# Substitutions in a minibinder against a bacterial HicB family protein

A lone arginine stands on a loop beside an otherwise acidic and neutral site on the target, a bacterial HicB family protein. The site spans a helix, several strands and nearby loops, and an 87-residue minibinder faced it with helices 1 and 3. All structures and changes in binding were computed, and none was measured.

Target sequence: MLKYSYTLTRDTNGTFLVQFPDIPEAVTVGDTREDARINAREALEAALEIYFDQKRAIPLPSTTPRGSESIVLPALVTAKVLLANEMIAQGIRKAELARRMGLHMPQIDRLLDLRHSSKIETVEAALQQLGRQLDVQVV

Starting binder: MSRREREREDLRQLLAALAIQMLHFIKKPGEIDEEDLELIEKIAELMEKFESVDVSDEEEYEEFRNEIVDLFKEVVKHIRERRRRRR

Predicted starting complex, target first:
Amino acid sequence: MLKYSYTLTRDTNGTFLVQFPDIPEAVTVGDTREDARINAREALEAALEIYFDQKRAIPLPSTTPRGSESIVLPALVTAKVLLANEMIAQGIRKAELARRMGLHMPQIDRLLDLRHSSKIETVEAALQQLGRQLDVQVV
Amino acid sequence: MSRREREREDLRQLLAALAIQMLHFIKKPGEIDEEDLELIEKIAELMEKFESVDVSDEEEYEEFRNEIVDLFKEVVKHIRERRRRRR
Repeated sequence: MLKYSYTLTRDTNGTFLVQFPDIPEAVTVGDTREDARINAREALEAALEIYFDQKRAIPLPSTTPRGSESIVLPALVTAKVLLANEMIAQGIRKAELARRMGLHMPQIDRLLDLRHSSKIETVEAALQQLGRQLDVQVV
Repeated sequence: MSRREREREDLRQLLAALAIQMLHFIKKPGEIDEEDLELIEKIAELMEKFESVDVSDEEEYEEFRNEIVDLFKEVVKHIRERRRRRR
């Protein structure tokens, strides 16, 4: 489970500023607390997509500020984040993963697209090609 | 890290987040319109102004930070409006 904390800070302009301690690129604003919470999900996803595009290891949750709120990534998104981080850790590029899985590059592109509704079995198979297993728990 | 260094880094991160969010939005399919260009230019102007902001002057620091937040509001509103039209 990947649970990212964020803070809501009211600015002098009456705007709510959203910041994620673990993901510096994830920043947004909202006119109300509710708007800011909605925008926070989009900001987190947009920031994570930047990490994917830049092939940078995605920081894992580690900071929980007092009074902070949090977003739990959906299970499929979590699996894609972990896959991306494992590829970086092993130095495995998309083309090599495609070859190992017998897939074409567009299929790998979709697998590593956080907004695409991939099958969990495909993410699991990708992790297995990297010598890893996906462990799912209900908490 | 000194207080001055922390304050400058905070401003840099806000500007970077703003630029990244706008960049990520314009990478998606679709034409870059005049409003996109205006927002990009405003971001560039803030980046240039950042080079000369005196973070040790508390009033100047707060004023510049508010400029960044105000532009963030414009960018977020613009992105949300564009996504609604594309649906």

Each round made substitutions in the template, the best binder up to that point, and was compared with it.

## Round 1: His24Lys, Lys28Tyr, Lys73Thr

With His24Lys, Lys28Tyr and Lys73Thr introduced, predicted affinity held steady. Lys24 salt-bridged target Glu49, replacing a hydrogen bond, but lost touch with target Ala46. Tyr28 removed a positive charge near target Arg115, while the short Thr73 only grazed target Thr15 and Val29. Gains and losses may have cancelled, and the template stayed.

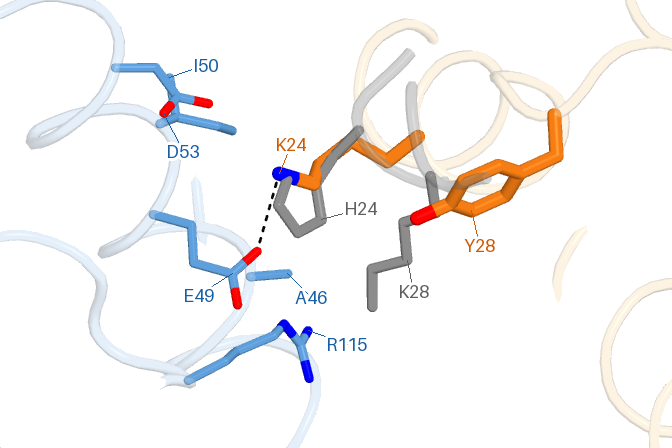
His24Lys and Lys28Tyr, old side chains gray and new ones orange, with target Ala46, Glu49, Ile50, Asp53 and Arg115 in blue. In every panel, a dashed line is a polar contact in that particular model; a bond that most other predictions lack is treated as absent in the text.

## Round 2: Arg83Asn

After Arg83Asn, the binder showed predicted parity with the template, which was retained. The short, neutral asparagine gave up a helix 3 salt bridge to target Glu42, suggesting that this pair contributed little here.

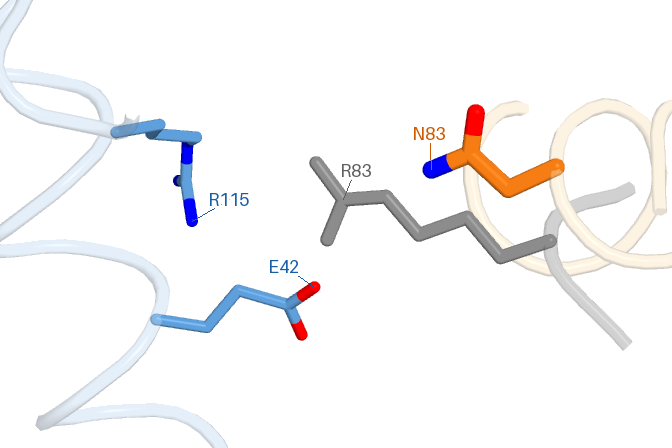
Arg83Asn with target Glu42 and Arg115.

## Round 3: Gln13Met

Gln13Met brought a large improvement in modelled binding. On helix 1, glutamine had only brushed target Pro24, whereas the nonpolar methionine lay against its ring. Binder Ile20 also reached target Ala46, and binder Gln21 engaged target Ala43 and the Val27 backbone. Either the new contact or this wider resettling could explain the gain. This design became the template.

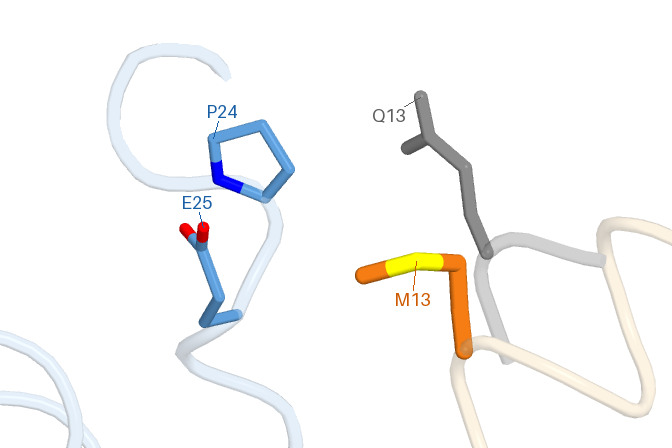
Gln13Met with target Pro24 and Glu25.

## Round 4: Ala17Leu, Gln21Arg

With Ala17Leu and Gln21Arg introduced, predicted affinity fell, and both were dropped. Leu17 added contact with target Glu25, and Arg21 reached target Ala46 but lost a hydrogen bond to target Thr28. Binder Met13 and Ile20 both lost packing, so the bulkier side chains may have displaced helix 1.

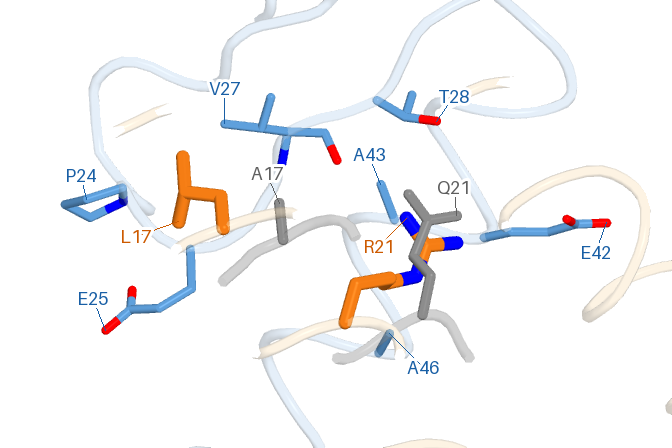
Gln21Arg and Ala17Leu with target Glu25, Val27, Thr28, Ala43 and Ala46.

## Round 5: Ile20Leu

After Ile20Leu, the binder showed a large predicted loss in affinity, and the template stayed. Isoleucine had rested against target Glu25, Ala46 and Ile50; leucine kept only Glu25. These isomers branch at different carbons, so shape probably mattered as well as hydrophobicity.

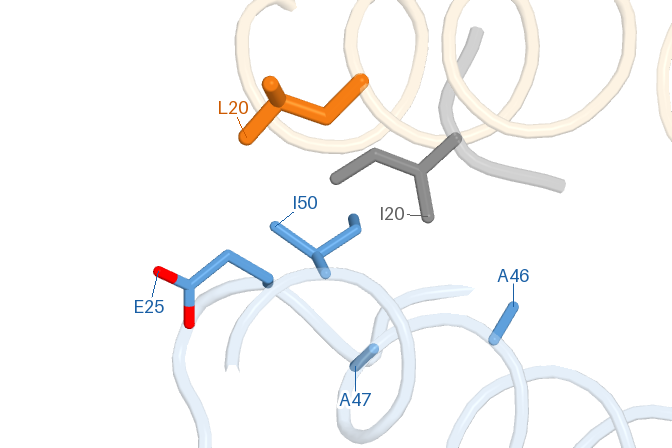
Ile20Leu with target Glu25, Ala46 and Ile50.

## Round 6: Arg65Met, Asn66Gln, Lys73Arg

Arg65Met, Asn66Gln and Lys73Arg led to a large loss of modelled binding and were discarded. Met65 forfeited a salt bridge to target Asp11, which Gln66 hydrogen-bonded instead. Arg73 kept lysine's polar links to target Thr15 and Asp31 but not its packing against Thr15 and Val29. Either loss could have been responsible.

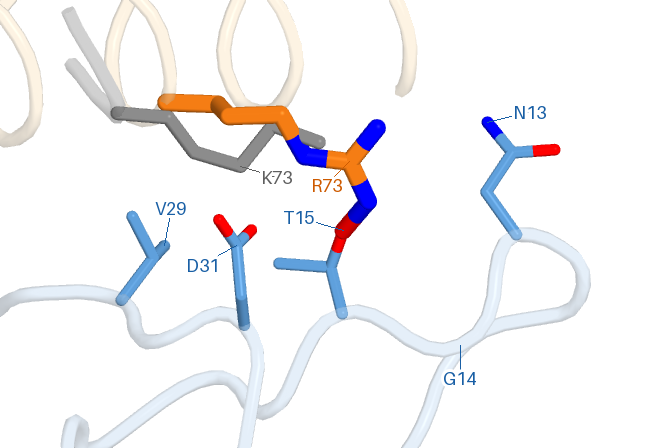
Lys73Arg with target Thr15, Val29 and Asp31.

## Round 7: Arg80Lys

With Arg80Lys introduced, predicted affinity fell sharply, so the template stayed. Arginine had salt-bridged target Asp35 and leaned on target Ile38; lysine only hydrogen-bonded to target Asn39. Since the charge was unchanged, arginine's reach and broad guanidinium group probably made the difference.

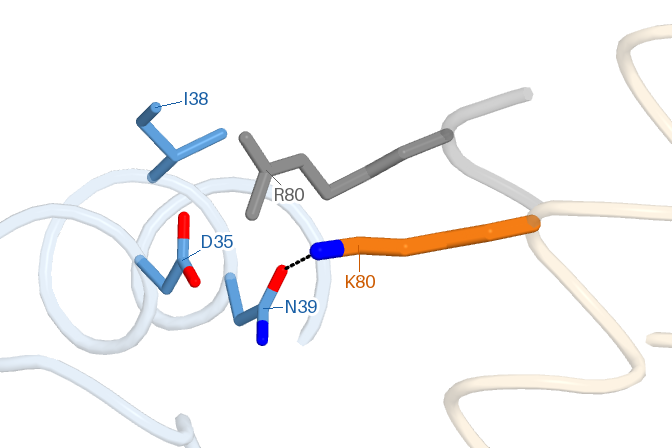
Arg80Lys with target Asp35, Ile38 and Asn39.

## Round 8: Asp70Met, Arg80Lys

After Asp70Met and Arg80Lys, the binder showed a predicted loss in affinity, and neither was kept. Lys80 again traded target Asp35 and Ile38 for Asn39. The loss was milder than with Arg80Lys alone, though the contacts did not show why: Met70, like aspartate, merely skimmed target Asn13.

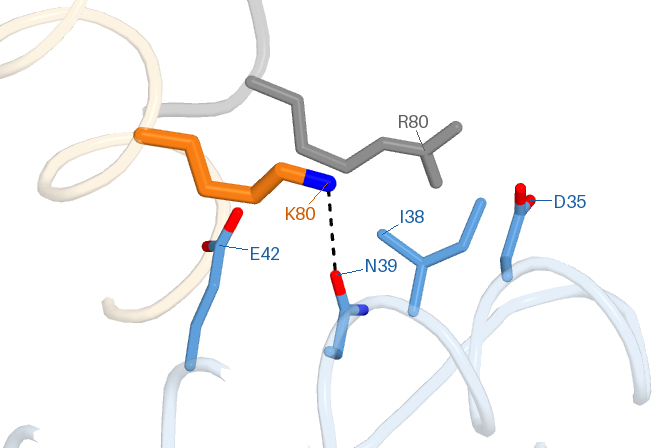
Arg80Lys with target Asp35, Ile38, Asn39 and Glu42.

## Round 9: Lys28Arg, Lys77Pro, Arg85Lys

Lys28Arg, Lys77Pro and Arg85Lys improved modelled binding, and all were carried forward. None of the new residues held a steady target contact, and loop position 28 even lost a salt bridge to target Glu42. However, the binder settled differently, bringing its Leu14 onto target Leu17, Gln19 and Val27. Proline can bend a helix, but no single substitution could be credited.

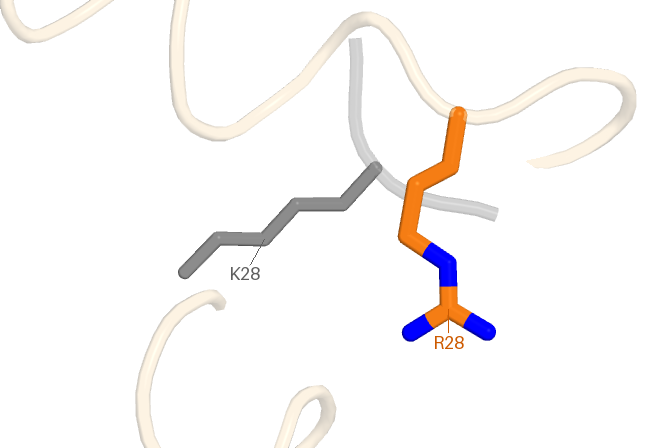
Lys28Arg, with the old binder overlaid on the new pose and no target residue near enough to draw.

## Round 10: His24Arg, Glu62Pro

With His24Arg and Glu62Pro introduced, predicted affinity dropped steeply, and the template stayed. His24 had by now nestled against target Ile50 and hydrogen-bonded to target Asp53; arginine paired with target Glu49 instead. Pro62 lost a faint contact with target Thr12. The binder moved, pulling its Leu14 off target Leu17 and Gln19, which the new salt bridges apparently could not offset.

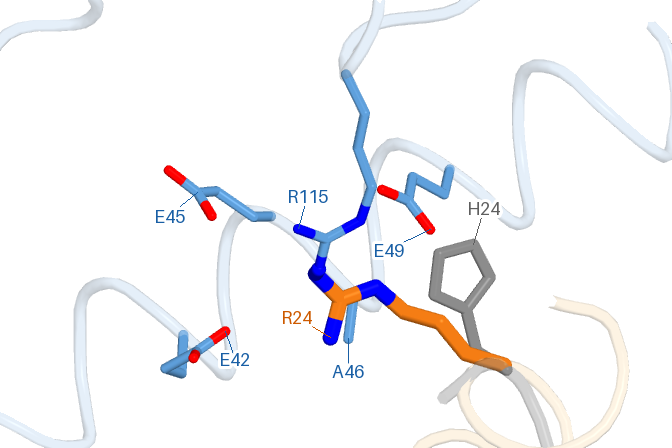
His24Arg with target Glu42, Glu45, Ala46, Glu49 and Arg115, the old binder overlaid on the new pose.

## Round 11: Ala17Lys, Phe25Asn, Arg83Met

After Ala17Lys, Phe25Asn and Arg83Met, the binder showed a large predicted loss in affinity, and all were dropped. Lys17 touched target Pro24 instead of Glu25. The small, polar Asn25 abandoned target Ala46 and Ile50, which the phenyl ring had covered, and Met83 lost a salt bridge to target Glu49. Uncovering that nonpolar patch was a plausible cause, though it was not isolated.

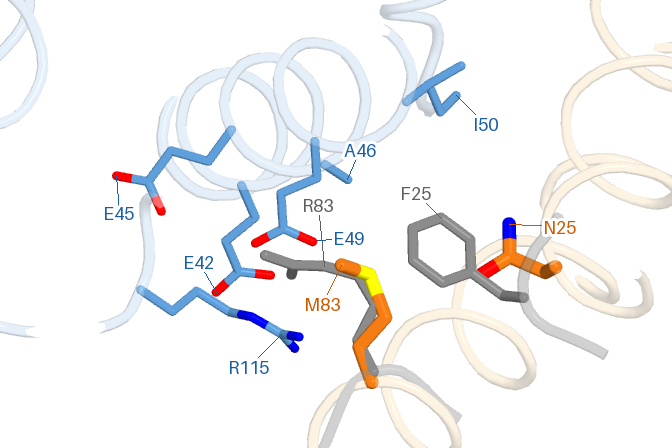
Arg83Met and Phe25Asn with target Ala46, Glu49 and Ile50.

## Round 12: His24Gln

His24Gln caused a large loss of modelled binding and was not kept. Glutamine still touched target Ile50 but left Asp53, hydrogen-bonding to target Glu49 and the Ala46 backbone. Neighbouring binder Phe25 lost its contact with Ala46. In this pose, the histidine ring seemed to fit better than a flexible side chain.

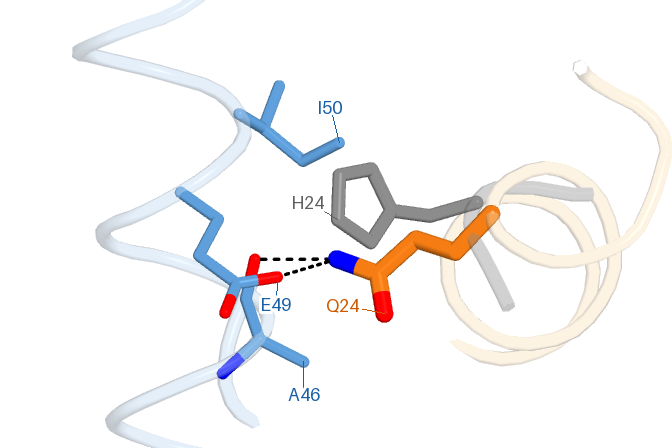
His24Gln with target Ala46, Glu49 and Ile50, the old binder overlaid on the new pose.

## Round 13: Arg80Tyr

With Arg80Tyr introduced, predicted affinity fell, and the template stayed. Tyrosine hydrogen-bonded to target Thr28 and the Asn39 backbone and still lay against target Glu42. Being neutral, it could not keep arginine's salt bridge to Glu42, the likely cost.

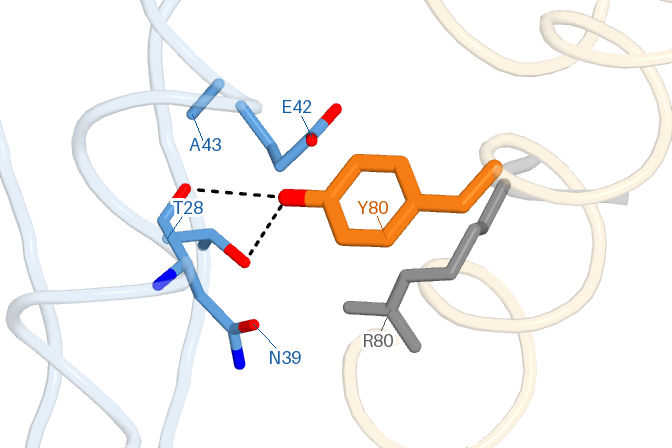
Arg80Tyr with target Thr28, Asn39, Glu42 and Ala43.

## Round 14: Met13His, Gln21Leu

After Met13His and Gln21Leu, the binder showed a predicted gain in affinity and became the template. His13 let go of target Pro24, so that contact was dispensable here. Leu21 exchanged hydrogen bonds to the target Glu25 and Val27 backbone for light contact with those residues and Ile50, and binder Arg65 gained a hydrogen bond to target Thr9. Leucine may have suited its partly nonpolar surroundings, but the contacts did not clearly explain the gain.

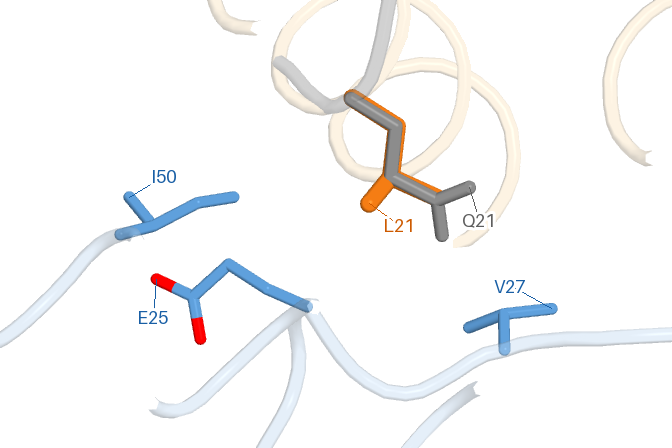
Gln21Leu with target Glu25, Val27 and Ile50.

## Round 15: Phe25Tyr, Arg80Lys

Phe25Tyr and Arg80Lys weakened modelled binding and were discarded. Tyr25 hydrogen-bonded to target Glu49 and the Ala46 backbone but left target Ile50. Lys80 lost the salt bridge to target Glu42. Lysine had already fared poorly there, so the tyrosine's share was unclear.

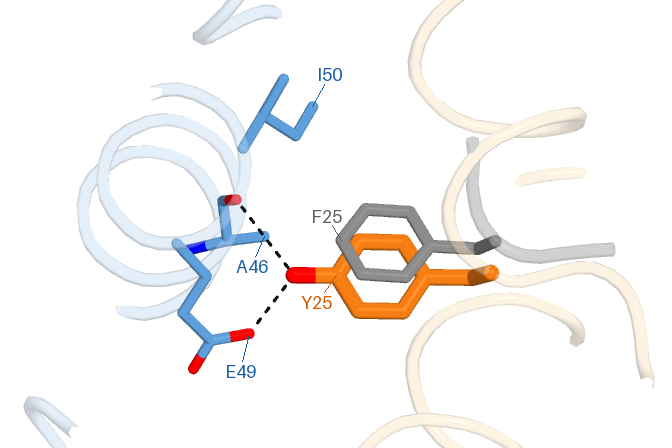
Phe25Tyr with target Ala46, Glu49 and Ile50.

## Round 16: Leu14Ile, Ile20Leu, Phe25Tyr

With Leu14Ile, Ile20Leu and Phe25Tyr introduced, predicted affinity declined, and the template stayed. All kept their packing partners, and Tyr25 again hydrogen-bonded to target Glu49 and the Ala46 backbone, so local contacts did not explain the loss. On helix 3, binder Arg65 and Val69 parted from target Thr9 and Leu17, respectively.

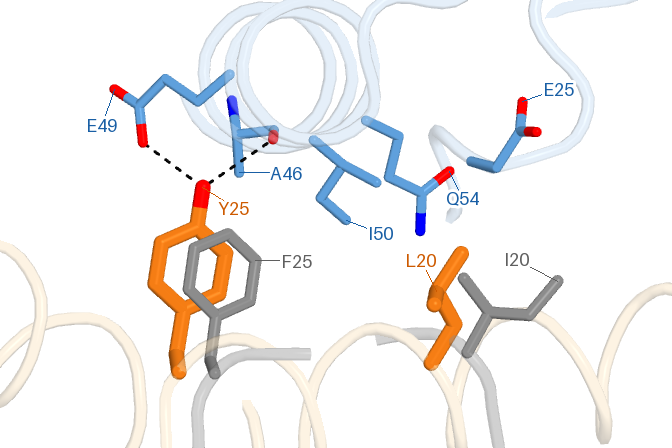
Phe25Tyr and Ile20Leu with target Glu25, Ala46, Glu49 and Ile50.

## Round 17: Ile20Leu, Arg83Lys

After Ile20Leu and Arg83Lys, the binder showed a large predicted loss in affinity, and neither was kept. Leu20 only grazed target Glu25 and Ile50, and binder Phe25 also slipped off Ile50. Lys83 kept the salt bridge to target Glu49 but lost contact with Ala46. Looser packing around Ile50 was a likely contributor, as in round 5.

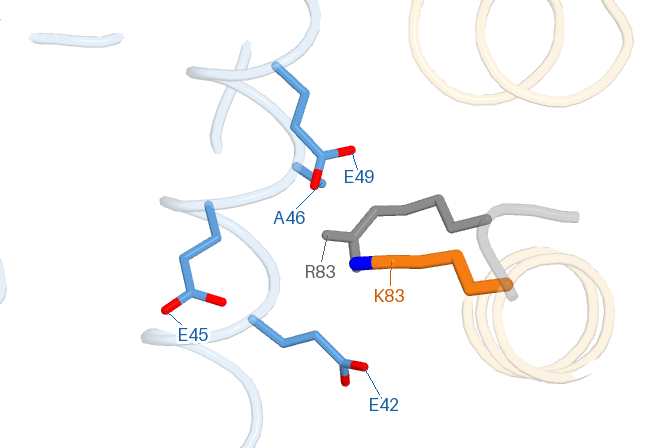
Arg83Lys with target Glu42, Glu45, Ala46 and Glu49.

## The resulting design

The round 14 design was the best overall, with a confidently modelled interface and predicted binding far better than the start. It carried Gln13His, Gln21Leu, Lys28Arg, Lys77Pro and Arg85Lys.

Final binder: MSRREREREDLRHLLAALAILMLHFIKRPGEIDEEDLELIEKIAELMEKFESVDVSDEEEYEEFRNEIVDLFKEVVPHIRERRRKRR

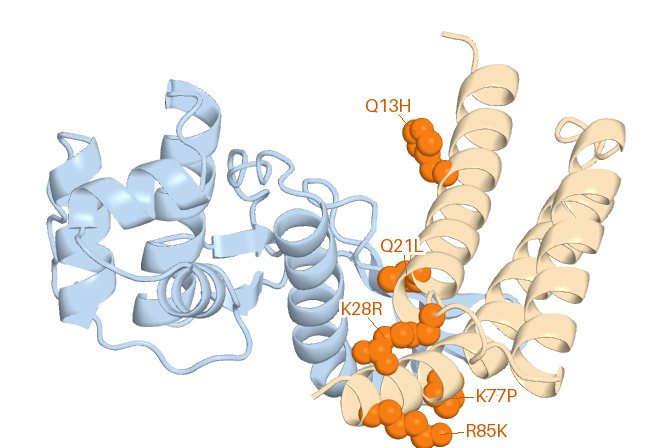
The whole final complex, with the target pale blue, the binder pale orange and side chains that differ from the start as orange spheres.

## What the target wants from a binder

The predictions favored close packing around target Ile50. On binder helix 1, that meant isoleucine at 20, histidine at 24 reaching target Asp53 and, less certainly, phenylalanine at 25. The target's strands were covered by nonpolar binder Leu14, Ala17, Val69, Phe72 and Val76, along with the stem of Lys73, although none was tested alone.

Along the target's acidic helix, the predictions favored arginine at binder position 80, paired with Glu42. Binder Arg83 and Arg86 paired with target Glu49 and Asp53, though Arg83 had been dispensable in the starting pose.

The clearest substitutions to avoid were leucine at 20, glutamine at 24, and lysine or tyrosine at 80, each predicted to weaken binding by itself. Larger residues at 17 and replacements at 25 appeared only in losing combinations. Overall, the predictions favored preserving side-chain fit over adding hydrogen bonds or salt bridges at its expense.